Q: How does a binder grip a site that mixes exposed hydrophobic side chains, charges of both signs and bare loop backbone? The target is a DsrE family protein from Fusobacterium, and the binder is a 66-residue minibinder.

Target sequence: MNKILNVLLHIDEEEKWAITCKNAGSLLKMAEIGNYTINIEIVANGQAVKSLAAGSINILKVKEALEELNQKGVYIYCCSNSLSALGIDPALVFSFVKAVPSGIFHIALRQKDGFSYIKP

Starting binder: SQRIINALVRAIKALADEIIRLLRFLVDNPGLSGRIRRRTQRRIARLQRREQRLIRRLAAARRAAQ

Co-folded model of the target and the binder:
């Protein structure tokens, strides 16, 4: 019988991408070992959205890691308000990233839906 | 116009993909000769500068369309 684990990883600082991606990978591995059905969402707002678009300094590290996680079923969301505030063109955001109008509102709804909230 | 905006977006994404390819090449080949490594690094820097110029042009094209 599969248990369900819903997890939201919240990132708002660019320097936390490496640990956030590592944590997502660890959750996938432990869910497989523990026979959980796991749903992982990564939600980026604030300065963290800078790493999600063409022109980013961290493009190799972040894009490759997130693309691999997305292929494993992890959903990646970015805050449109944060993109606007930083002047980042949404058309330049990676294709596997989904924009939400407000990252904070998305996080609040997921916590109401029983997602475990983790800010790495 | 929207045609110019779309072309700029495509060009920026193509530059980003090429930059990633070259960065991956450097990571995967730590034994490269210094000459090849430096040439590759210079090409990456050139592509990054062009990418930033096109991003600025995209922002200007967006403003002109408003």
């Amino acid at each position: 019988m599969n248990k369900i684990l819903n997890v939201l990883l919240h990132i708002d600082e660019e320097e936390k991408w490496a640990i956030t991606c590592k944590n997502a990978g660890s959750l996938l591995k432990m869910a497989e070992i523990g026979n959980y059905t796991i749903n992982i969402e990564i939600v980026a707002n604030g300065q963290a959205v800078k790493s999600l678009a063409a022109g980013s300094i961290n493009i190799l590290k972040v894009k490759e890691a997130l693309e691999e996680l997305n292929q494993k079923g992890v959903y990646i969301y970015c805050c449109s308000n944060s993109l606007s505030a930083l002047g980042i063109d949404p058309a330049l955001v990676f294709s596997f990233v989904k924009a939400v109008p407000s990252g904070i509102f998305h996080i609040a709804l997921r916590q109401k839906d029983g997602f475990s909230y983790i800010k790495p | 116009s929207q045609r110019i905006i779309n072309a700029l977006v495509r060009a920026i994404k193509a530059l980003a993909d090429e930059i990633i390819r070259l960065l991956r090449f450097l990571v995967d080949n730590p034994g490269l000769s210094g000459r090849i490594r430096r040439r590759t690094q210079r090409r990456i820097a050139r592509l990054q500068r062009r990418e930033q110029r096109l991003i600025r042009r995209l922002a200007a094209a967006r403003r002109a369309a408003q």

A: It needs a partner for each kind of surface. The binder's first helix lies against the target's Ile59, Leu60, Lys63, Glu64 and Ala91, the second meets Gly55 and Asp89, and both touch Leu92. All structures and binding outcomes here are predictions, with no measurements behind them.

Q: The first round mutates the binder's Gln52 to Arg, in the second helix. What would you expect that to do to binding?

A: Probably nothing. Gln52 only grazes the target's Gly55 and arginine finds no lasting partner, so little seems at stake. The starting design remains the running best.

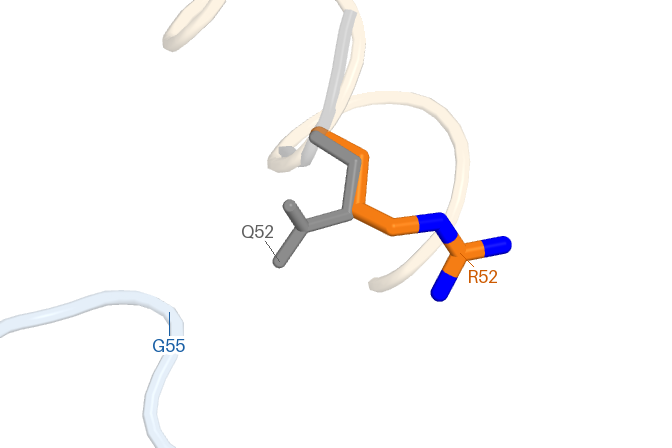
Gln52 to Arg near Gly55, with the old side chain gray, the new one orange and target residues blue. These views use one predicted model apiece and draw its polar contacts as dashes; the text counts only contacts that most of the models share.

Q: Characterise the predicted outcome of Val9 to Ile with Thr40 to Ile.

A: Essentially unchanged binding, so neither is kept. Val9, in the first helix, rests on the target's Ala91 and Leu92, while isoleucine touches only Ala91. Position 40 stays clear of the target with either residue.

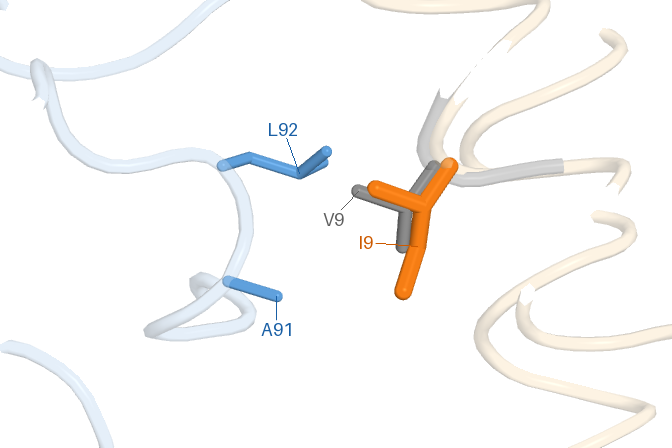
Val9 to Ile beside the target's Ala91 and Leu92.

Q: Is the variant with Leu23 to Gln and Arg57 to Glu predicted to bind worse than the running best?

A: No, better, and both mutations carry forward. Gln23 leans on the target's Leu60 as leucine does, and position 57 has no stable target contact either way. The contacts do not explain the gain, and neither mutation can be credited alone.

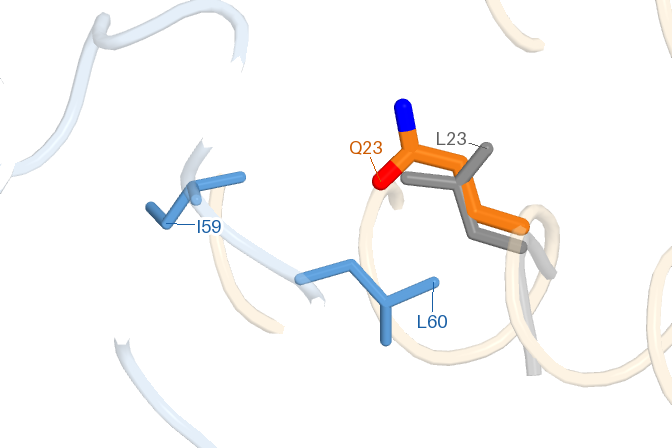
Leu23 to Gln beside the target's Ile59 and Leu60.

Q: Does Arg24 to His compromise predicted binding?

A: Yes, severely. Arg24 forms a salt bridge from the first helix to the target's Glu64. Histidine, shorter and mostly neutral, merely rests against Leu60 and Glu64. The lost charge pair probably outweighs a new contact between the binder's Lys13 and the target's Leu92.

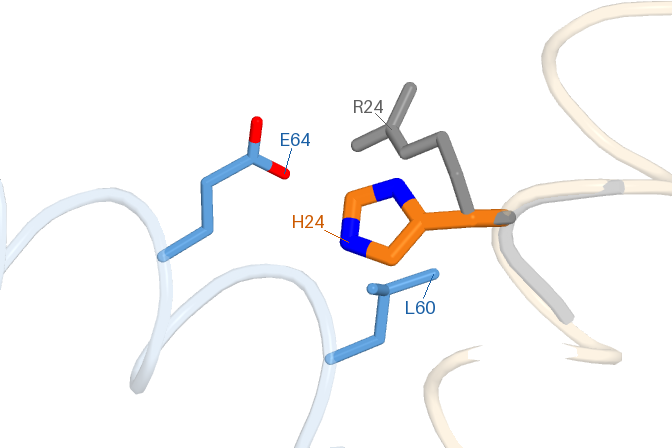
Arg24 to His beside the target's Leu60 and Glu64.

Q: Should the Ile20 to Phe variant bind less or more avidly than the running best?

A: Less avidly, by prediction. Ile20 nestles against the target's Ile59, Leu60 and Lys63. The ring meets Leu60 and Glu64 instead, and the binder's Arg24 now touches Leu60. Phenylalanine may be too bulky to settle against Ile59.

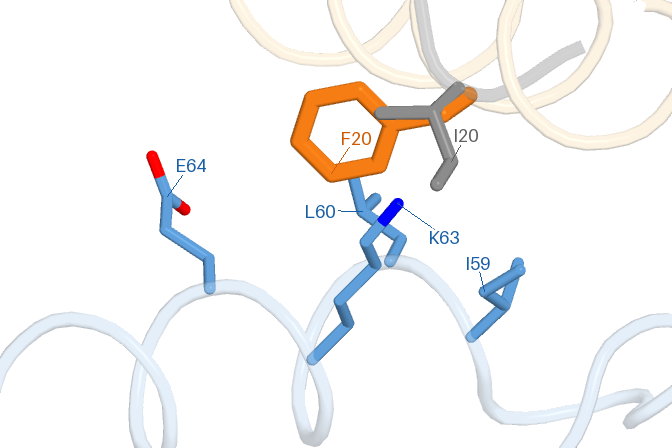
Ile20 to Phe among the target's Ile59, Leu60, Lys63 and Glu64.

Q: Is Arg62 to Ile predicted to strengthen or weaken binding?

A: To weaken it greatly, leaving no reliable bound pose. Arg62, late in the second helix, lies against the target's Asp89 and forms a salt bridge with it. Isoleucine offers that carboxylate neither charge nor hydrogen bonds, which probably explains the loss.

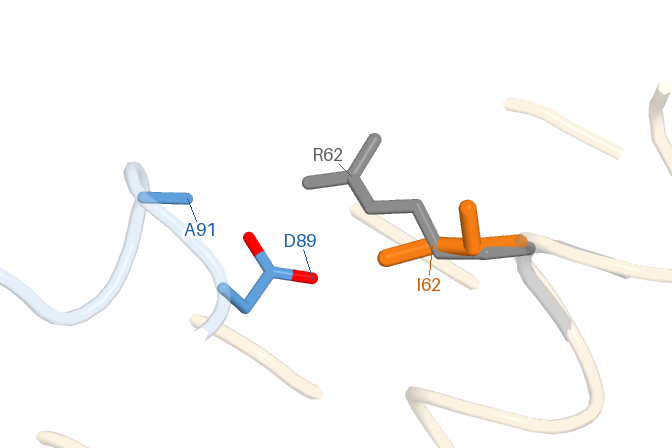
Arg62 to Ile, laid onto the earlier design's pose, near the target's Asp89 and Ala91.

Q: What would you expect from Ile12 to Val?

A: Probably no change in binding. Valine is a carbon smaller but still reaches the target's Leu92 from the first helix, so that carbon appears dispensable. The running best keeps Ile12.

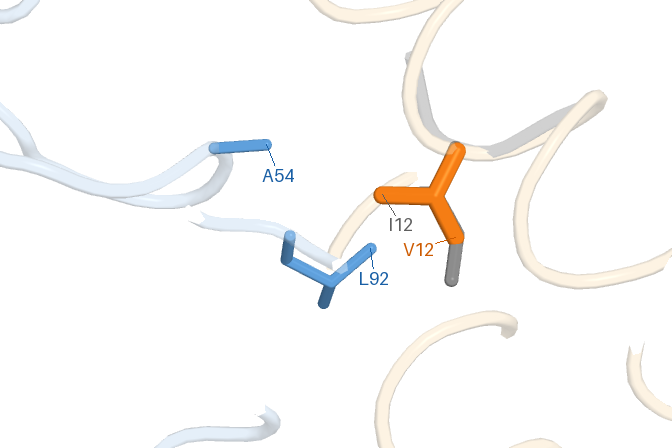
Ile12 to Val near the target's Ala54 and Leu92.

Q: Characterise the predicted outcome of Ile20 to Tyr with Gln52 to Leu.

A: Badly impaired binding, with no trustworthy pose. In the running best, Ile20 covers the target's Ile59, Leu60 and Lys63, and Gln52 now hydrogen-bonds to the Gly55 backbone. Tyrosine may crowd the first spot, and leucine's side chain cannot make that bond. Either could be responsible.

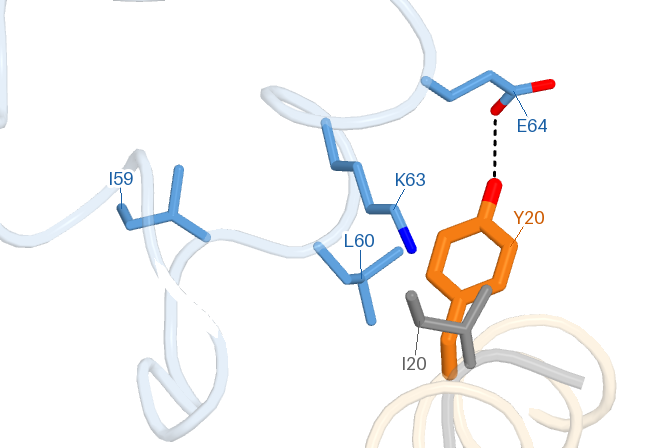
Ile20 to Tyr among the target's Ile59, Leu60, Lys63 and Glu64.

Q: Is the Ala16 to Ser variant predicted to bind worse than the running best?

A: No, better, and Ser16 joins the running best. Both residues only brush the target's Ala54 and Ile59 from the first helix. Serine adds a hydroxyl with little bulk, but no new contact accounts for the improvement.

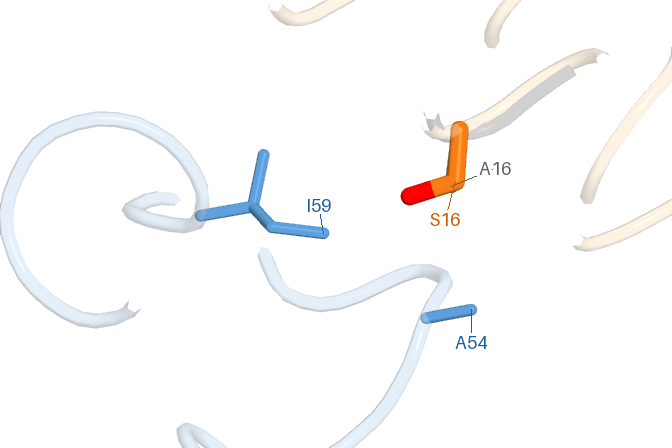
Ala16 to Ser near the target's Ala54 and Ile59.

Q: Does Ile12 to Leu compromise predicted binding?

A: Yes, drastically, and no dependable pose emerges. Isoleucine and valine both branch next to the backbone, and both sit on the target's Leu92. Leucine branches farther out, so shape seems to matter here more than hydrophobicity alone.

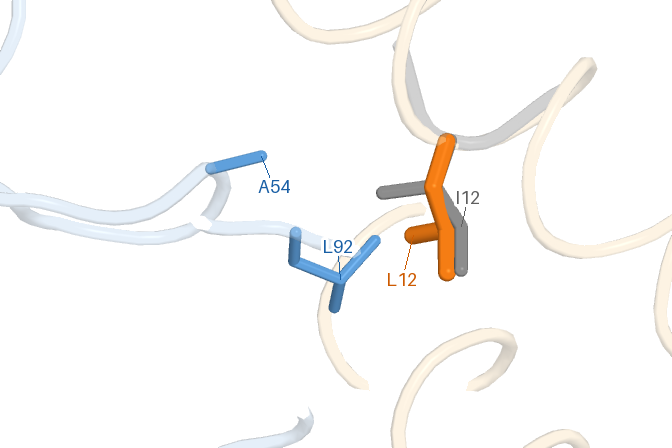
Ile12 to Leu near the target's Ala54 and Leu92.

Q: Should the Gln52 to Met variant bind less or more avidly?

A: Much less avidly, by prediction. Methionine has similar reach but no amide, and loses the hydrogen bond to the target's Gly55 backbone. Arginine is probably harmless in the starting design because that bond is absent there.

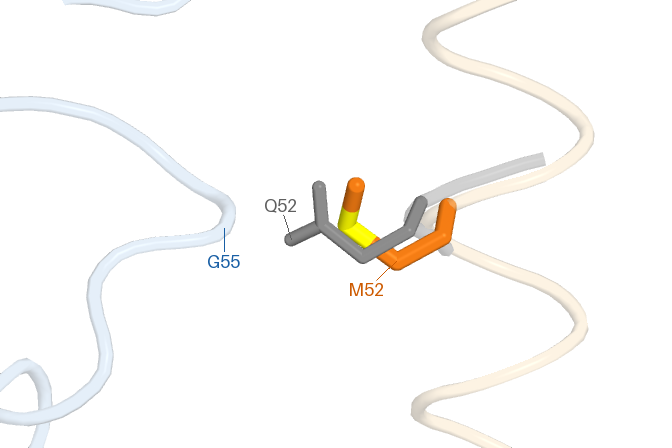
Gln52 to Met near the target's Gly55.

Q: Is Val9 to Phe with Lys13 to Asn predicted to strengthen or weaken binding?

A: To weaken it sharply, with no convincing pose. Val9 touches the target's Ala91, and Lys13 hydrogen-bonds to that residue's backbone. The ring may be too large or asparagine too short, and this round cannot separate the two.

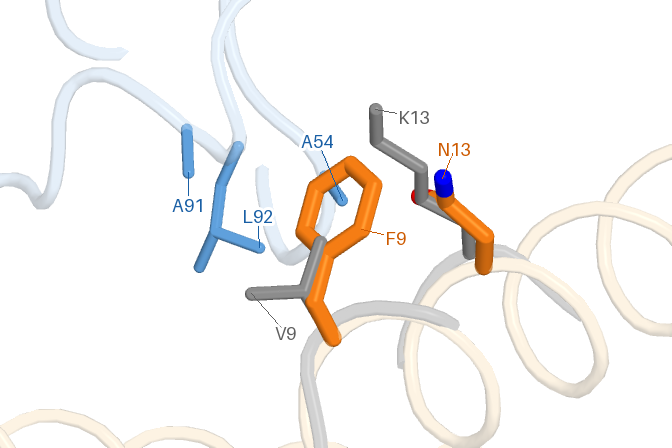
Val9 to Phe and Lys13 to Asn, laid onto the earlier design's pose, near the target's Ala54, Ala91 and Leu92.

Q: What would you expect from Leu58 to Ile?

A: Probably far weaker binding. Leu58, in the second helix, presses on the target's Asp89 and Leu92, whereas isoleucine hardly reaches them. Branching nearer the backbone apparently loosens the fit, even though the binder's Val9 regains contact with Leu92.

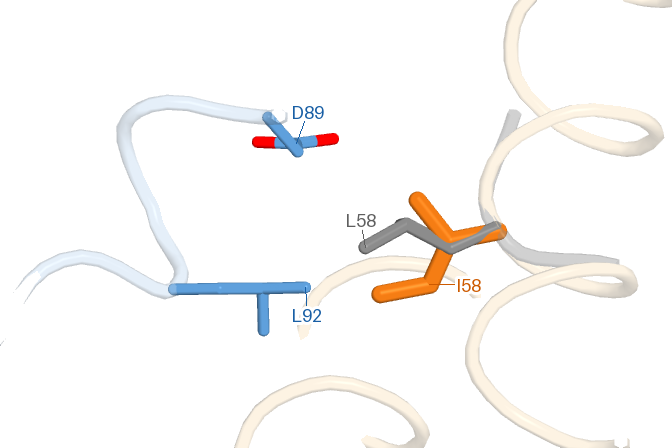
Leu58 to Ile beside the target's Asp89 and Leu92.

Q: Characterise the predicted outcome of Glu51 to Leu with Gln52 to Gly.

A: Heavily impaired binding. Both original residues hydrogen-bond to the target's Gly55 backbone. Leu51 only rests against Gly55, Gly52 holds no contact, and the binder's Ile55 loses the target's Leu92. Glycine may also destabilise the helix, but the mutations' separate shares are unknown.

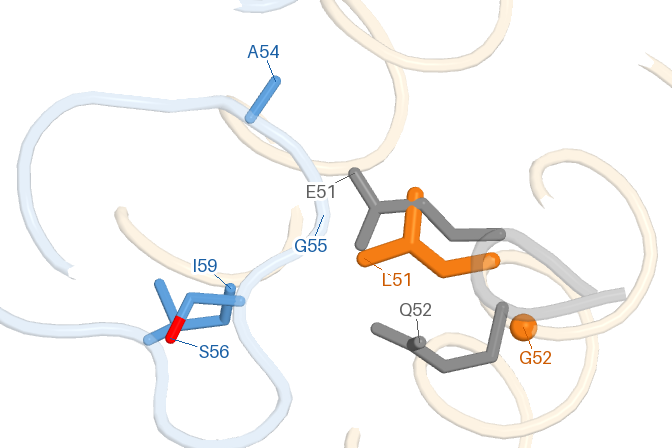
Glu51 to Leu and Gln52 to Gly near the target's Ala54, Gly55, Ser56 and Ile59.

Q: Is the Gln52 to Asn variant predicted to bind worse than the running best?

A: Yes, much worse. Asparagine keeps the amide but is a carbon shorter, and the bond to the target's Gly55 disappears. Together with methionine, this suggests the bond needs both glutamine's polarity and its length.

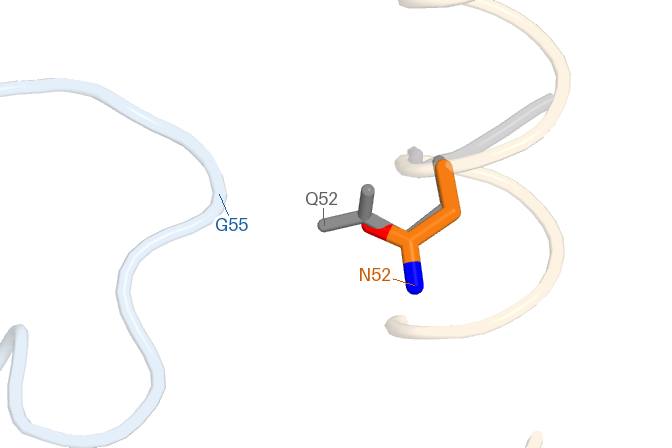
Gln52 to Asn near the target's Gly55.

Q: Does Ile12 to Val with Ile20 to Phe compromise predicted binding?

A: Yes, it does. Val12 keeps its hold on the target's Leu92, but Phe20 leaves Ile59 for Leu60 and Glu64, and the binder's Arg24 again touches Leu60. The earlier single mutations point to phenylalanine as the likely cause.

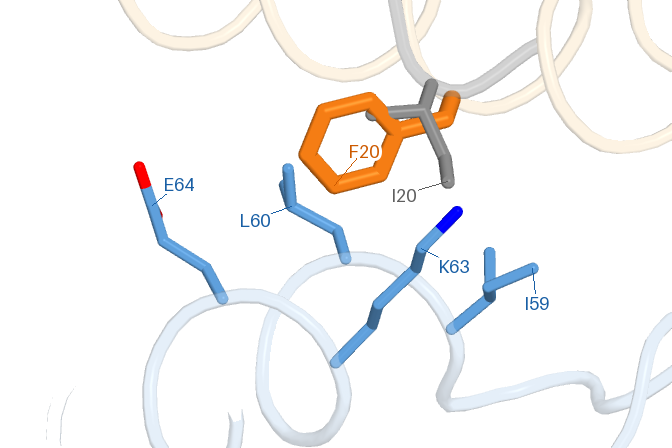
Ile20 to Phe among the target's Ile59, Leu60, Lys63 and Glu64.

Q: Should the Gln23 to Val variant bind less or more avidly?

A: Far less avidly, by prediction. Both residues touch the target's Leu60, so the contacts leave this unexplained. Valine is shorter than glutamine or the original leucine and suits helices less well, which may matter.

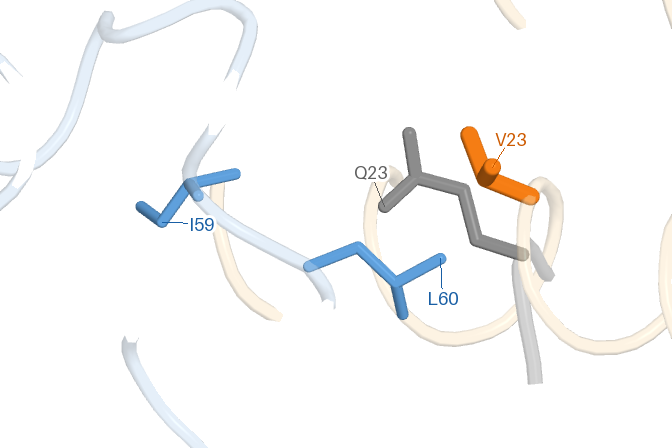
Gln23 to Val beside the target's Ile59 and Leu60.

Q: Which design is best overall?

A: The one carrying Ala16 to Ser, Leu23 to Gln and Arg57 to Glu. It is predicted to bind far better than the start, with a confidently modelled interface.

Final binder: SQRIINALVRAIKALSDEIIRLQRFLVDNPGLSGRIRRRTQRRIARLQRREQRLIRELAAARRAAQ

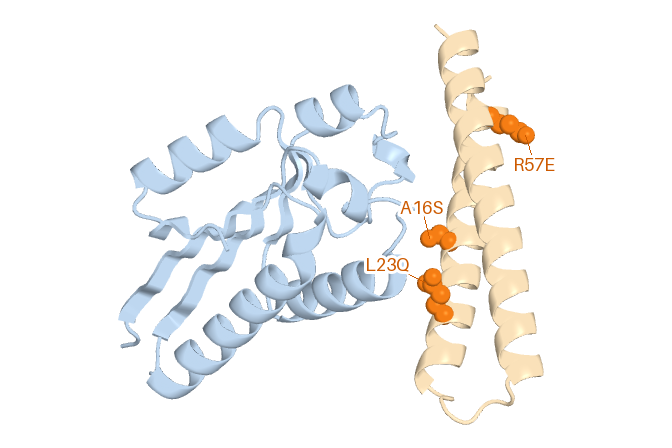
The final complex, with the target pale blue, the binder pale orange and side chains that differ from the start as orange spheres.

Q: What does this target want from a binder?

A: The predictions favor arginines at binder positions 24 and 62, paired with the target's Glu64 and Asp89. They favor Gln52 bonding to the Gly55 backbone, alongside Glu51, and Lys13 bonding to the Ala91 backbone, although those last two binder residues are never changed alone. Asp17, paired with the target's Lys63, and Ile55, on Leu92, persist but go untested.

For packing, they favor precise aliphatic shapes: isoleucine or valine at 12 and leucine at 58 against the target's Leu92, isoleucine at 20 against Ile59, and valine or isoleucine at 9 against Ala91. Serine is preferred at 16, and glutamine at 23 in company with Glu57. They disfavor aromatic rings at 20, leucine at 12, isoleucine at 58, valine at 23, and giving up the arginine salt bridges or Gln52's backbone hydrogen bond.